Designing a nanobody against a DUF4258 protein

A glutamate on a strand of the target sat at the center of this binding site, with the nanobody's loops gathered around its side chain and backbone. The target was a DUF4258 domain-containing protein from Actinomycetota, possibly one domain of it. All structures and binding effects here were predicted by models, and none should be taken as an experimental result.

Target sequence: MKPVILASARKHGITDEDMLHAFRNAILESADDDITMVIGPNRHGNLIEVGLVRSNDNILIIHAMQARKKYLR

Starting nanobody: QVQLVESGGGLVQPGGSLRLSCAASGFTVDSYIMAWFRQAPGKEREGVSWLGSITGIPTYVDSVKDRFTISRHNANNTVYLQMNMLKPEDTAIYYCAAARYTISGGNVGNIDYWGQGTQVTVSS

In silico complex, binder last:
């Protein structure tokens, strides 16, 4: 299933292709009632965090940025 | 109110296959990270495979990779573990589990709910 990328996810300059790469290759996930956070690599192997929500039958990417160190232990 | 009920265990010869089912109630299987653990006699319970909640991405420990497949079916709220090419060392009680997060190294975090377990025995 291919997620839909919202404008809010692009605020920190992460490209759509790197967001999708991290989504497909996520190594960490934290499921919350509202937002699911995943950590995965961009196409160069650098870790980014990607925020996901479910809307009806779609997965929306609403947040993406360089992974914060609190997720990397 | 939450329940995880495993089924599908049994006795099988080496090289055989089994399909485990985990029927969930009280929550939807795509809202948790769903996982299979196993415990062999005299050993600690260990993770086997888990499926990302919203992502649906499967993870496997090396010893079962390419032999086991985790999946879920949202319409009947059930998670499966297809086990092929079974070996005697796969003999264990298999547990379904639900977690909210993974930890560093790709393993699941604290388990919120456990099933009762189903016995898998691989013996000639």

Residues are numbered sequentially along each chain, not by an antibody scheme. The glutamate was the target's E29. It lay against the nanobody's I33 in CDR1 and formed hydrogen bonds with S53, I54 and T55 in CDR2 and T102 in CDR3. To one side, the nanobody's I54 rested on a largely hydrophobic patch that included the target's L52, V53 and I59. Salt bridges joined the nanobody's D30 to the target's R54, and the nanobody's R100 to the target's D33.

Each step mutated the best design so far, called the reference, which at first was the starting nanobody. All mutations are in the nanobody.

The first step, I33N, replaced the CDR1 isoleucine lying against the target's E29. The variant underperformed in silico, and the model could not place it reliably. Asparagine might seem a natural partner for glutamate, but the nonpolar bulk of isoleucine may have mattered more, either at the contact or in supporting the neighboring loops.

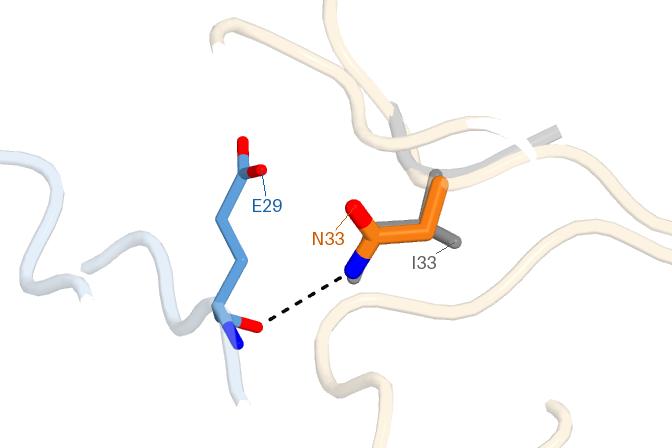
I33N beside the target's E29, with the old side chain gray, the new one orange and target residues blue. These views use one predicted model apiece and draw its polar contacts as dashes; some don't hold up in repeat predictions, and the text doesn't count them.

Next came I103Y, at a CDR3 residue that only grazed the target's L28. Predicted binding was about the same, so the reference stayed. The tyrosine reached the target's R73, and the nanobody's Y101 gained a hydrogen bond to the target's D32. The position apparently had room for a ring, but the added contacts brought no net benefit.

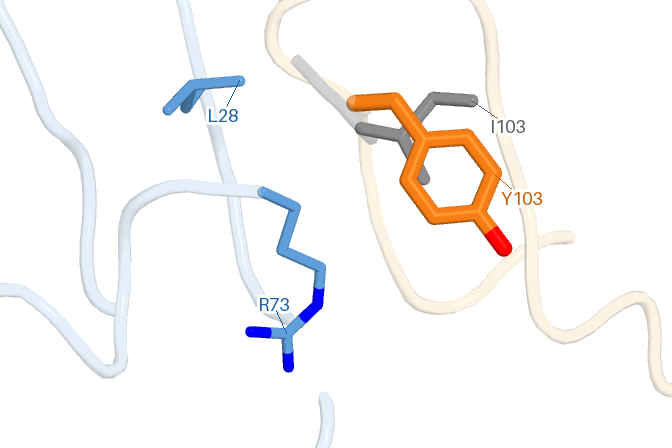
I103Y with the target's L28 and R73.

R100D+Y101H changed adjacent CDR3 residues. R100 had paired backbones with the target's A31 besides bridging to its D33, while Y101 touched the target's S30. The pair was predicted to bind worse and gave no dependable binding mode. An aspartate near the target's acidic D32 and D33 could have turned attraction into repulsion, though the histidine may also have contributed.

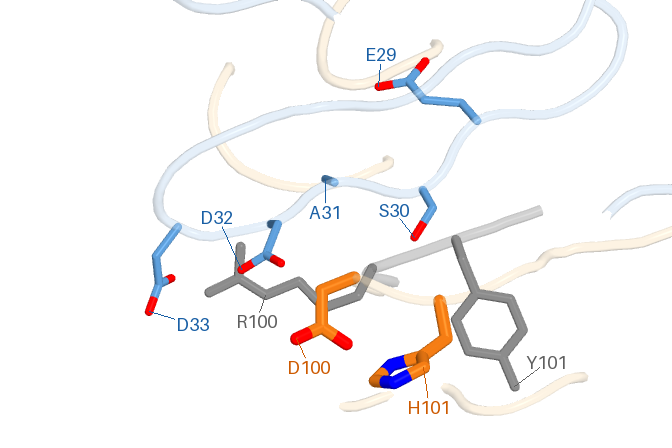
R100D+Y101H laid onto the earlier design's pose, near the target's E29 through D33.

I33L+R100S altered both the contact with the target's E29 and the arginine that bridged to its D33. This combination underperformed the reference in silico, and its placement was uncertain. Serine cannot form a salt bridge, and leucine branches farther from the backbone than isoleucine, so either change could have been responsible.

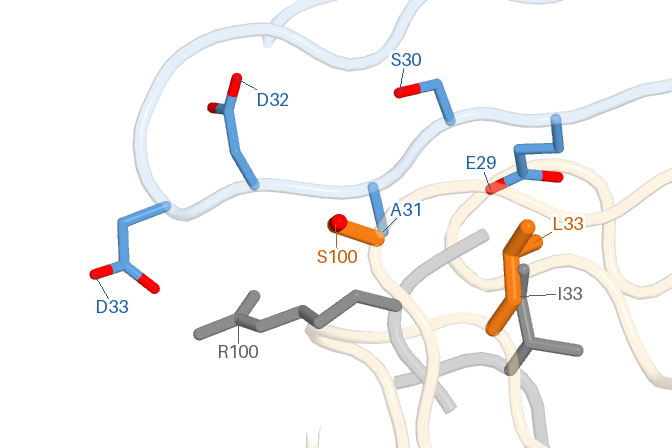
I33L+R100S with the target's E29 through D33.

With I33V, the side chain against the target's E29 lost a single carbon. The variant was predicted to bind worse, with no trustworthy pose to inspect. Valine keeps both the hydrophobicity and the branching of isoleucine, which suggested that the exact length and shape counted here.

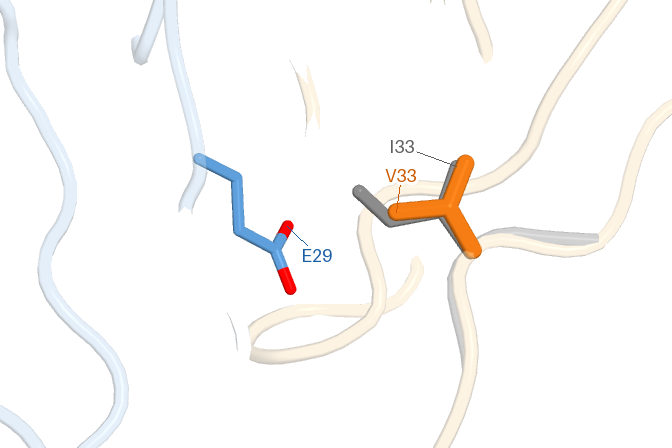
I33V laid onto the earlier design's pose, beside the target's E29.

The next step was I57L+T102F. In CDR2, I57 lay against the target's R24 and A26, and in CDR3, T102 hydrogen bonded to the backbone of the target's E29. The pair outperformed the starting design in silico and became the reference. L57 kept the R24 contact, and F102 kept the backbone pairing with E29 while giving up threonine's side-chain bond. The neighboring Y101 now touched the target's L28 and hydrogen bonded to the backbone of its Y71 and R73. The phenylalanine may have reseated CDR3, although this step alone could not separate the mutations.

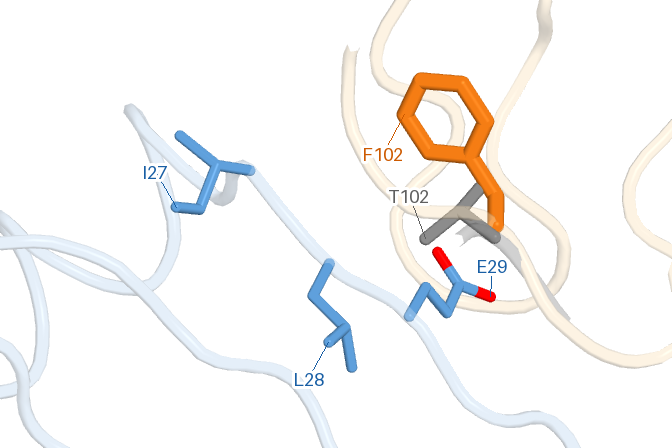
T102F alongside the target's I27, L28 and E29.

I33S+Y101F put a small polar residue at the contact with the target's E29 and removed the hydroxyl from Y101, which lay against the target's L28, S30 and R73. The variant was predicted to bind far worse, and the model settled on no convincing complex. Phenylalanine could not have made tyrosine's side-chain hydrogen bonds, but given the earlier results at position 33, the serine alone might have been enough.

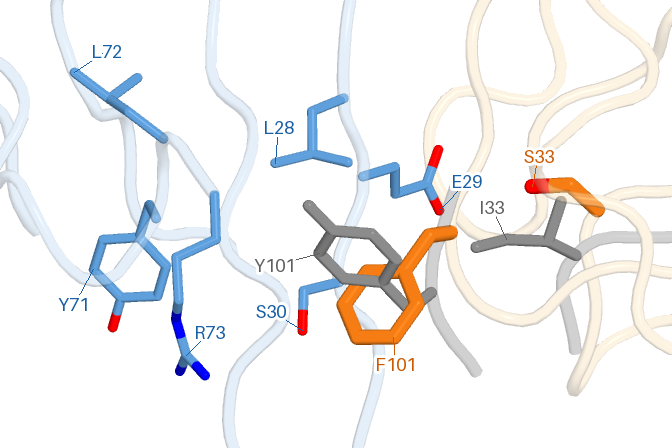
I33S+Y101F with the target's L28 to S30 and Y71 to R73.

I33F+I54T enlarged the residue against the target's E29 and changed the CDR2 isoleucine that rested on the target's T36, L52, V53, R54 and I59. It underperformed by a wide margin in silico and could not be positioned with confidence. A ring might have crowded E29, while threonine would have offered less nonpolar surface to the hydrophobic patch.

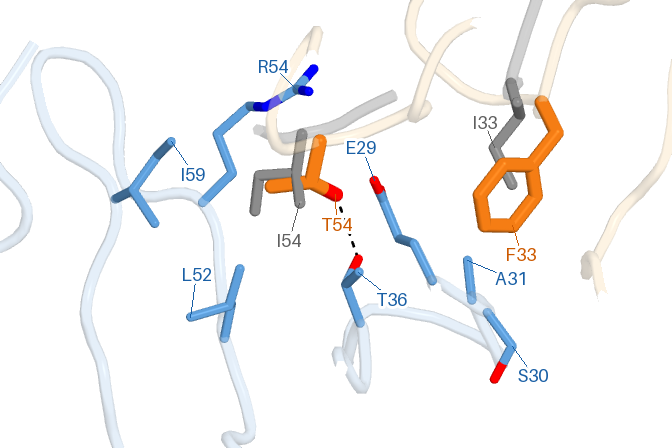
I33F+I54T with target residues including E29, T36, L52, R54 and I59.

In Y101Q+S104M, the tyrosine that reached the target's Y71 and R73 was changed along with a CDR3 serine that paired backbones with the target's I27. Predicted binding was worse. M104 kept that pairing and added a side-chain contact with I27, but Q101 touched only the target's S30. Losing the ring and its hydrogen bonds seemed the likelier cause, though neither mutation was tried alone.

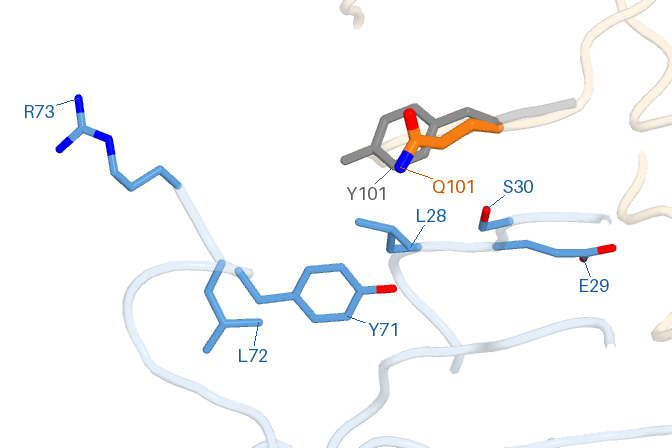
Y101Q with the target's L28 to S30 and Y71 to R73.

D30K+S31T fell in CDR1, where D30 formed a salt bridge and a backbone hydrogen bond with the target's R54, and S31 just brushed the target's A31. The variant was predicted to bind much worse and yielded no reliable pose. Charge repulsion was a plausible reason, since lysine would have faced an arginine that already had the nanobody's framework R72 nearby. The threonine's share was unknown.

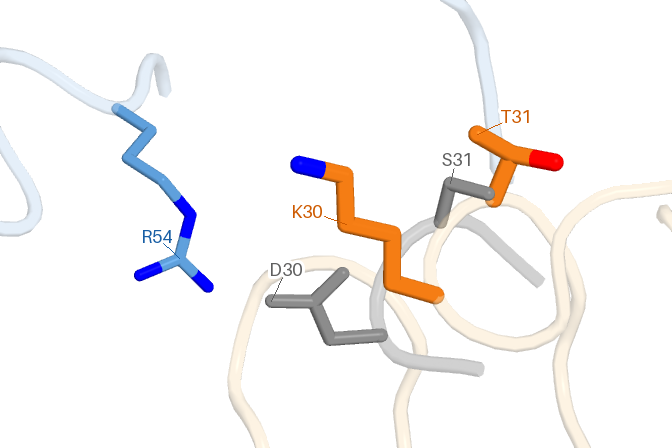
D30K+S31T near the target's R54.

S53E+Y101P replaced a CDR2 serine hydrogen bonded to the target's E29, together with the tyrosine lying against its L28, S30 and R73. The pair heavily underperformed in silico, leaving the binding mode unresolved. Glutamate would have put a negative charge beside E29, and proline would have removed the ring while constraining CDR3. Either could have disrupted the interface.

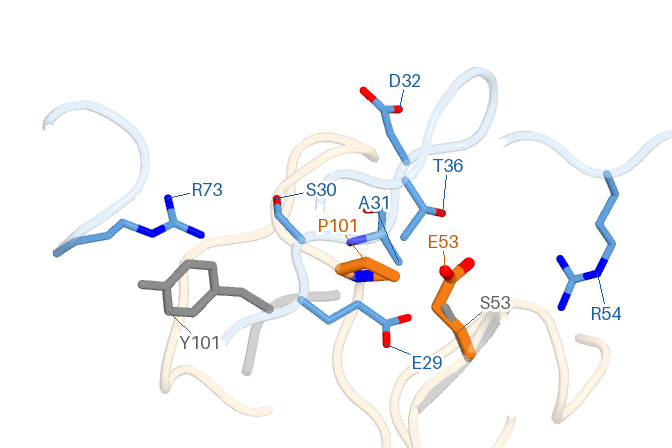
S53E+Y101P laid onto the earlier design's pose, with target residues including E29, S30 and R73.

D30L+I103L changed the salt-bridge partner of the target's R54 and the isoleucine now resting on its L28. This variant was predicted to bind worse. L103 kept the L28 contact, and the nanobody's S104 gained one with the target's I27. L30 still touched R54 but had neither the salt bridge nor the backbone hydrogen bond, which probably explained more of the decline than the swap at position 103.

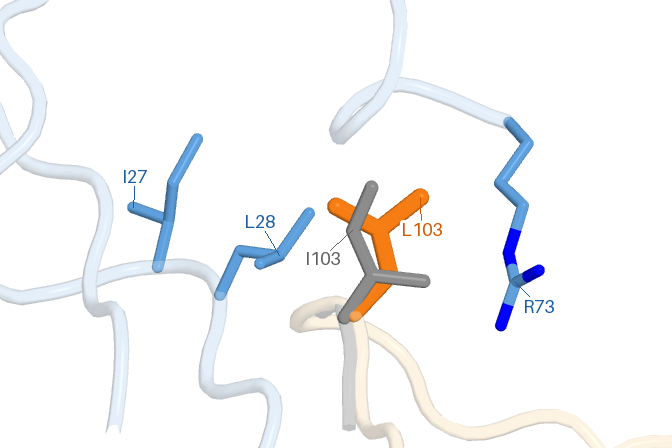
I103L with the target's I27, L28 and R73.

L57I restored the original residue where leucine lay against the target's R24. It performed about as well as the reference in silico and was not kept. The isoleucine touched the target's F23 instead, and the nanobody's S104 gained a contact with the target's I27 while T55 lost its hydrogen bond to E29. Since undoing I57L made little difference, the earlier gain most likely came from T102F.

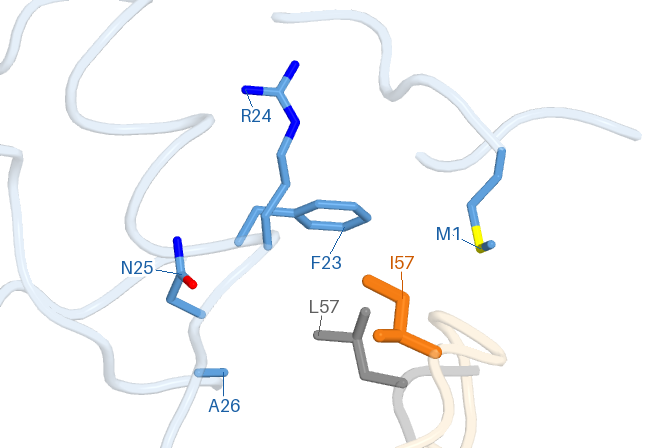
L57I with the target's M1 and F23 through A26.

I54W placed the largest side chain at the position resting on the target's T36, L52, V53, R54 and I59. Binding was predicted to be far worse, and no credible complex emerged. Hydrophobicity alone did not seem sufficient, as the indole was probably too bulky for a spot that suited a compact, branched residue.

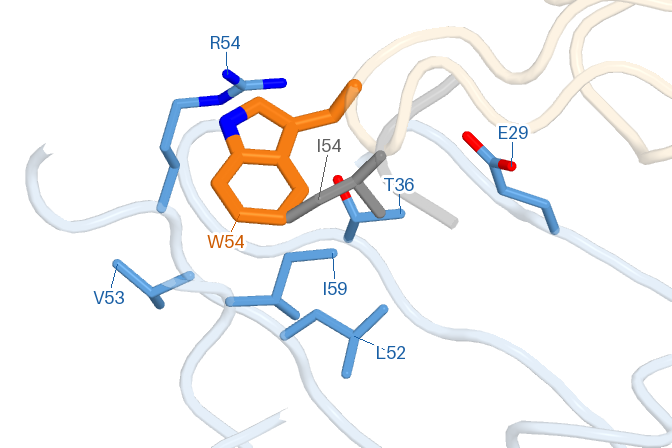
I54W with the target's E29, T36, L52, V53, R54 and I59.

I33S was then tried by itself at the contact with the target's E29. It greatly underperformed the reference in silico and could not be placed reliably. Serine alone could therefore account for the result of I33S+Y101F, leaving the value of the tyrosine hydroxyl open. The modest E29 contact did not fully explain such sensitivity, and I33 may also have helped hold the loops in shape.

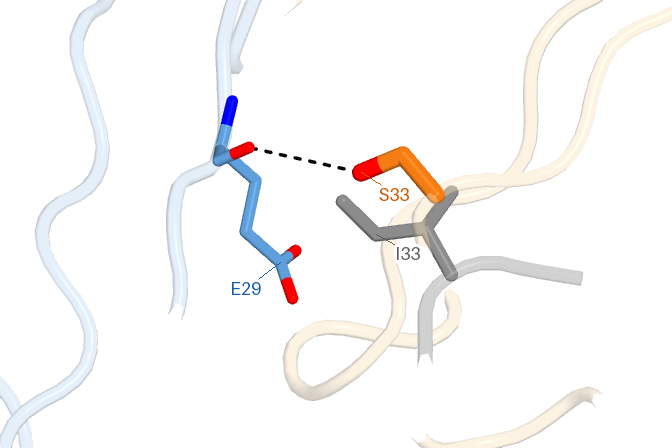
I33S beside the target's E29.

I103P changed the residue against the target's L28, between F102 and S104, both of which paired backbones with the target strand. The variant was predicted to bind worse, and its pose was doubtful. Proline restricts the backbone and has no amide hydrogen, so it may have disturbed the pairing on either side.

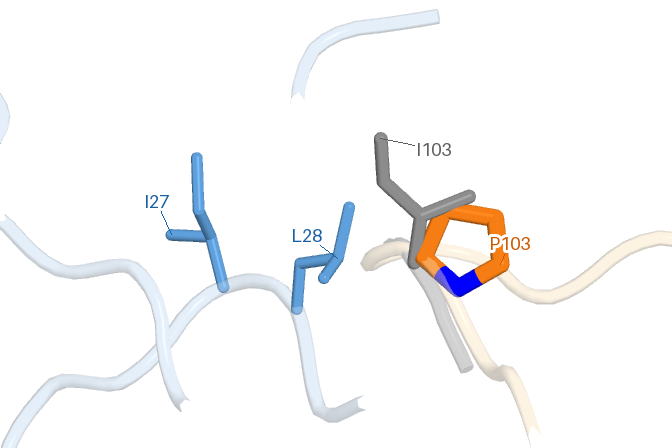
I103P with the target's I27 and L28.

T55H+S104F followed. T55 touched the target's F23 and hydrogen bonded to its E29, while S104 met the target's I27 through the backbone. The pair was predicted to bind better and became the reference. H55 kept both interactions and also reached the target's L52, and F104 kept the backbone bond while laying its ring against the target's A26 and I27. In addition, the nanobody's I54 gained a backbone hydrogen bond to the target's R54, and L57 met F23. Both new rings seemed to cover more nonpolar surface while preserving hydrogen bonds, but the credit could not be divided.

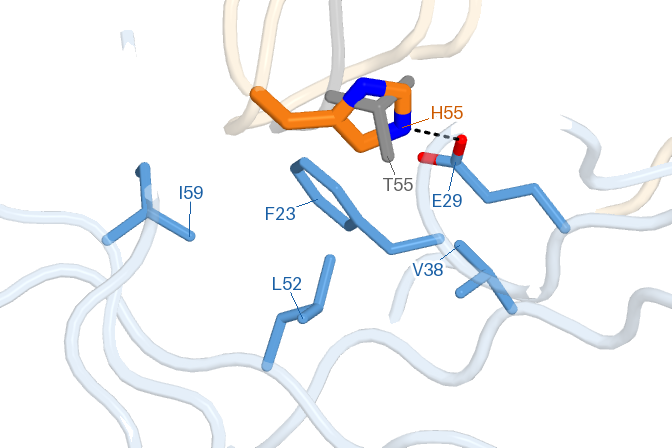
T55H with the target's F23, E29, V38, L52 and I59.

I103G removed the side chain that rested on the target's L28. It outperformed the reference in silico and was carried forward. The glycine only skimmed the target's I27 and L28, and F104 lost its contact with the target's A26, so the contacts did not explain the gain. Greater backbone freedom may have let CDR3 settle along the strand, which would fit the cost of proline and the indifference to tyrosine.

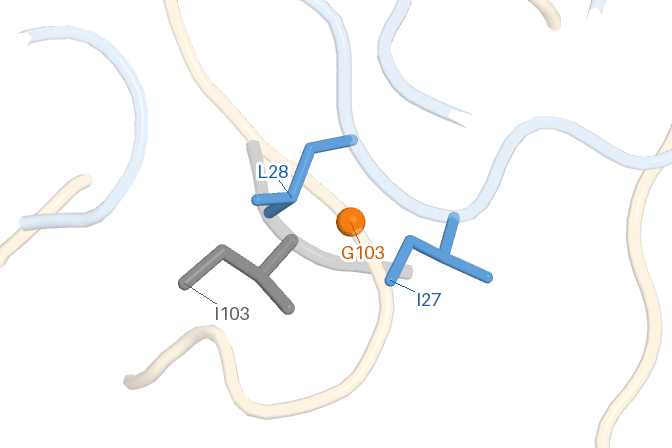
I103G with the target's I27 and L28.

L57H+G103P changed the leucine against the target's F23 and the glycine skimming its I27 and L28. The variant was predicted to bind far worse. H57 kept the F23 contact and added a hydrogen bond to that residue's backbone, and P103 touched L28, but the nanobody's I54 lost its backbone bond to the target's R54. The nanobody's R72 also no longer lay close to that arginine, suggesting a shifted pose. Proline was the likelier cause given its earlier result, though the histidine could not be excluded.

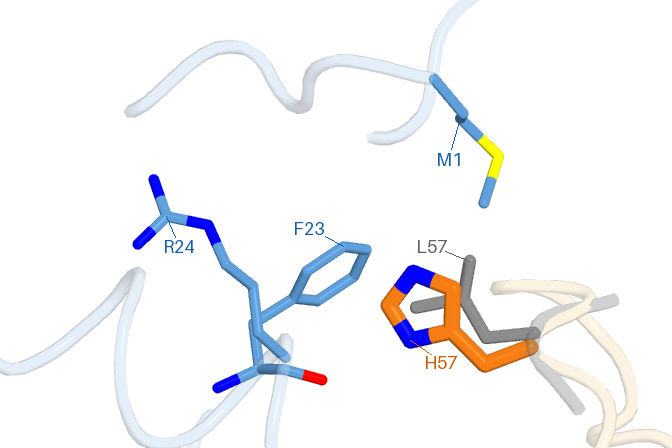
L57H with the target's M1, F23 and R24.

The best design overall carried T55H+I57L+T102F+I103G+S104F. It was predicted to bind far better than the starting nanobody, with moderate confidence in the modelled interface.

Final nanobody: QVQLVESGGGLVQPGGSLRLSCAASGFTVDSYIMAWFRQAPGKEREGVSWLGSIHGLPTYVDSVKDRFTISRHNANNTVYLQMNMLKPEDTAIYYCAAARYFGFGGNVGNIDYWGQGTQVTVSS

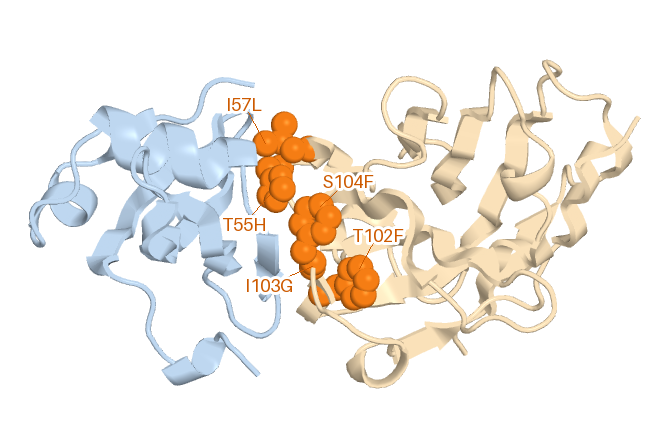
The final complex, with the target pale blue, the nanobody pale orange and the side chains that differ from the start as orange spheres.

The predictions favored a binder that surrounded the target's E29 and paired backbones with the stretch from I27 to A31. Around E29, they favored isoleucine at nanobody position 33 and hydrogen-bonding side chains at 53 and 55, where histidine also covered the target's F23 and L52. Position 54 was best served by a compact hydrophobe, position 30 by an acid facing the target's R54, and position 57 by either leucine or isoleucine.

In CDR3, the favored residues were tyrosine at 101 reaching the target's C-terminal end, phenylalanine at 102 and 104, and glycine between them. Arginine remained at 100, although its salt bridge was absent from the final model. The evidence for positions 30, 53, 55, 100, 101 and 104 came only from paired mutations and was less certain. The predictions argued against replacing I33, putting tryptophan at 54 or proline at 103 and, more tentatively, placing like charges opposite the target's E29, D33 or R54.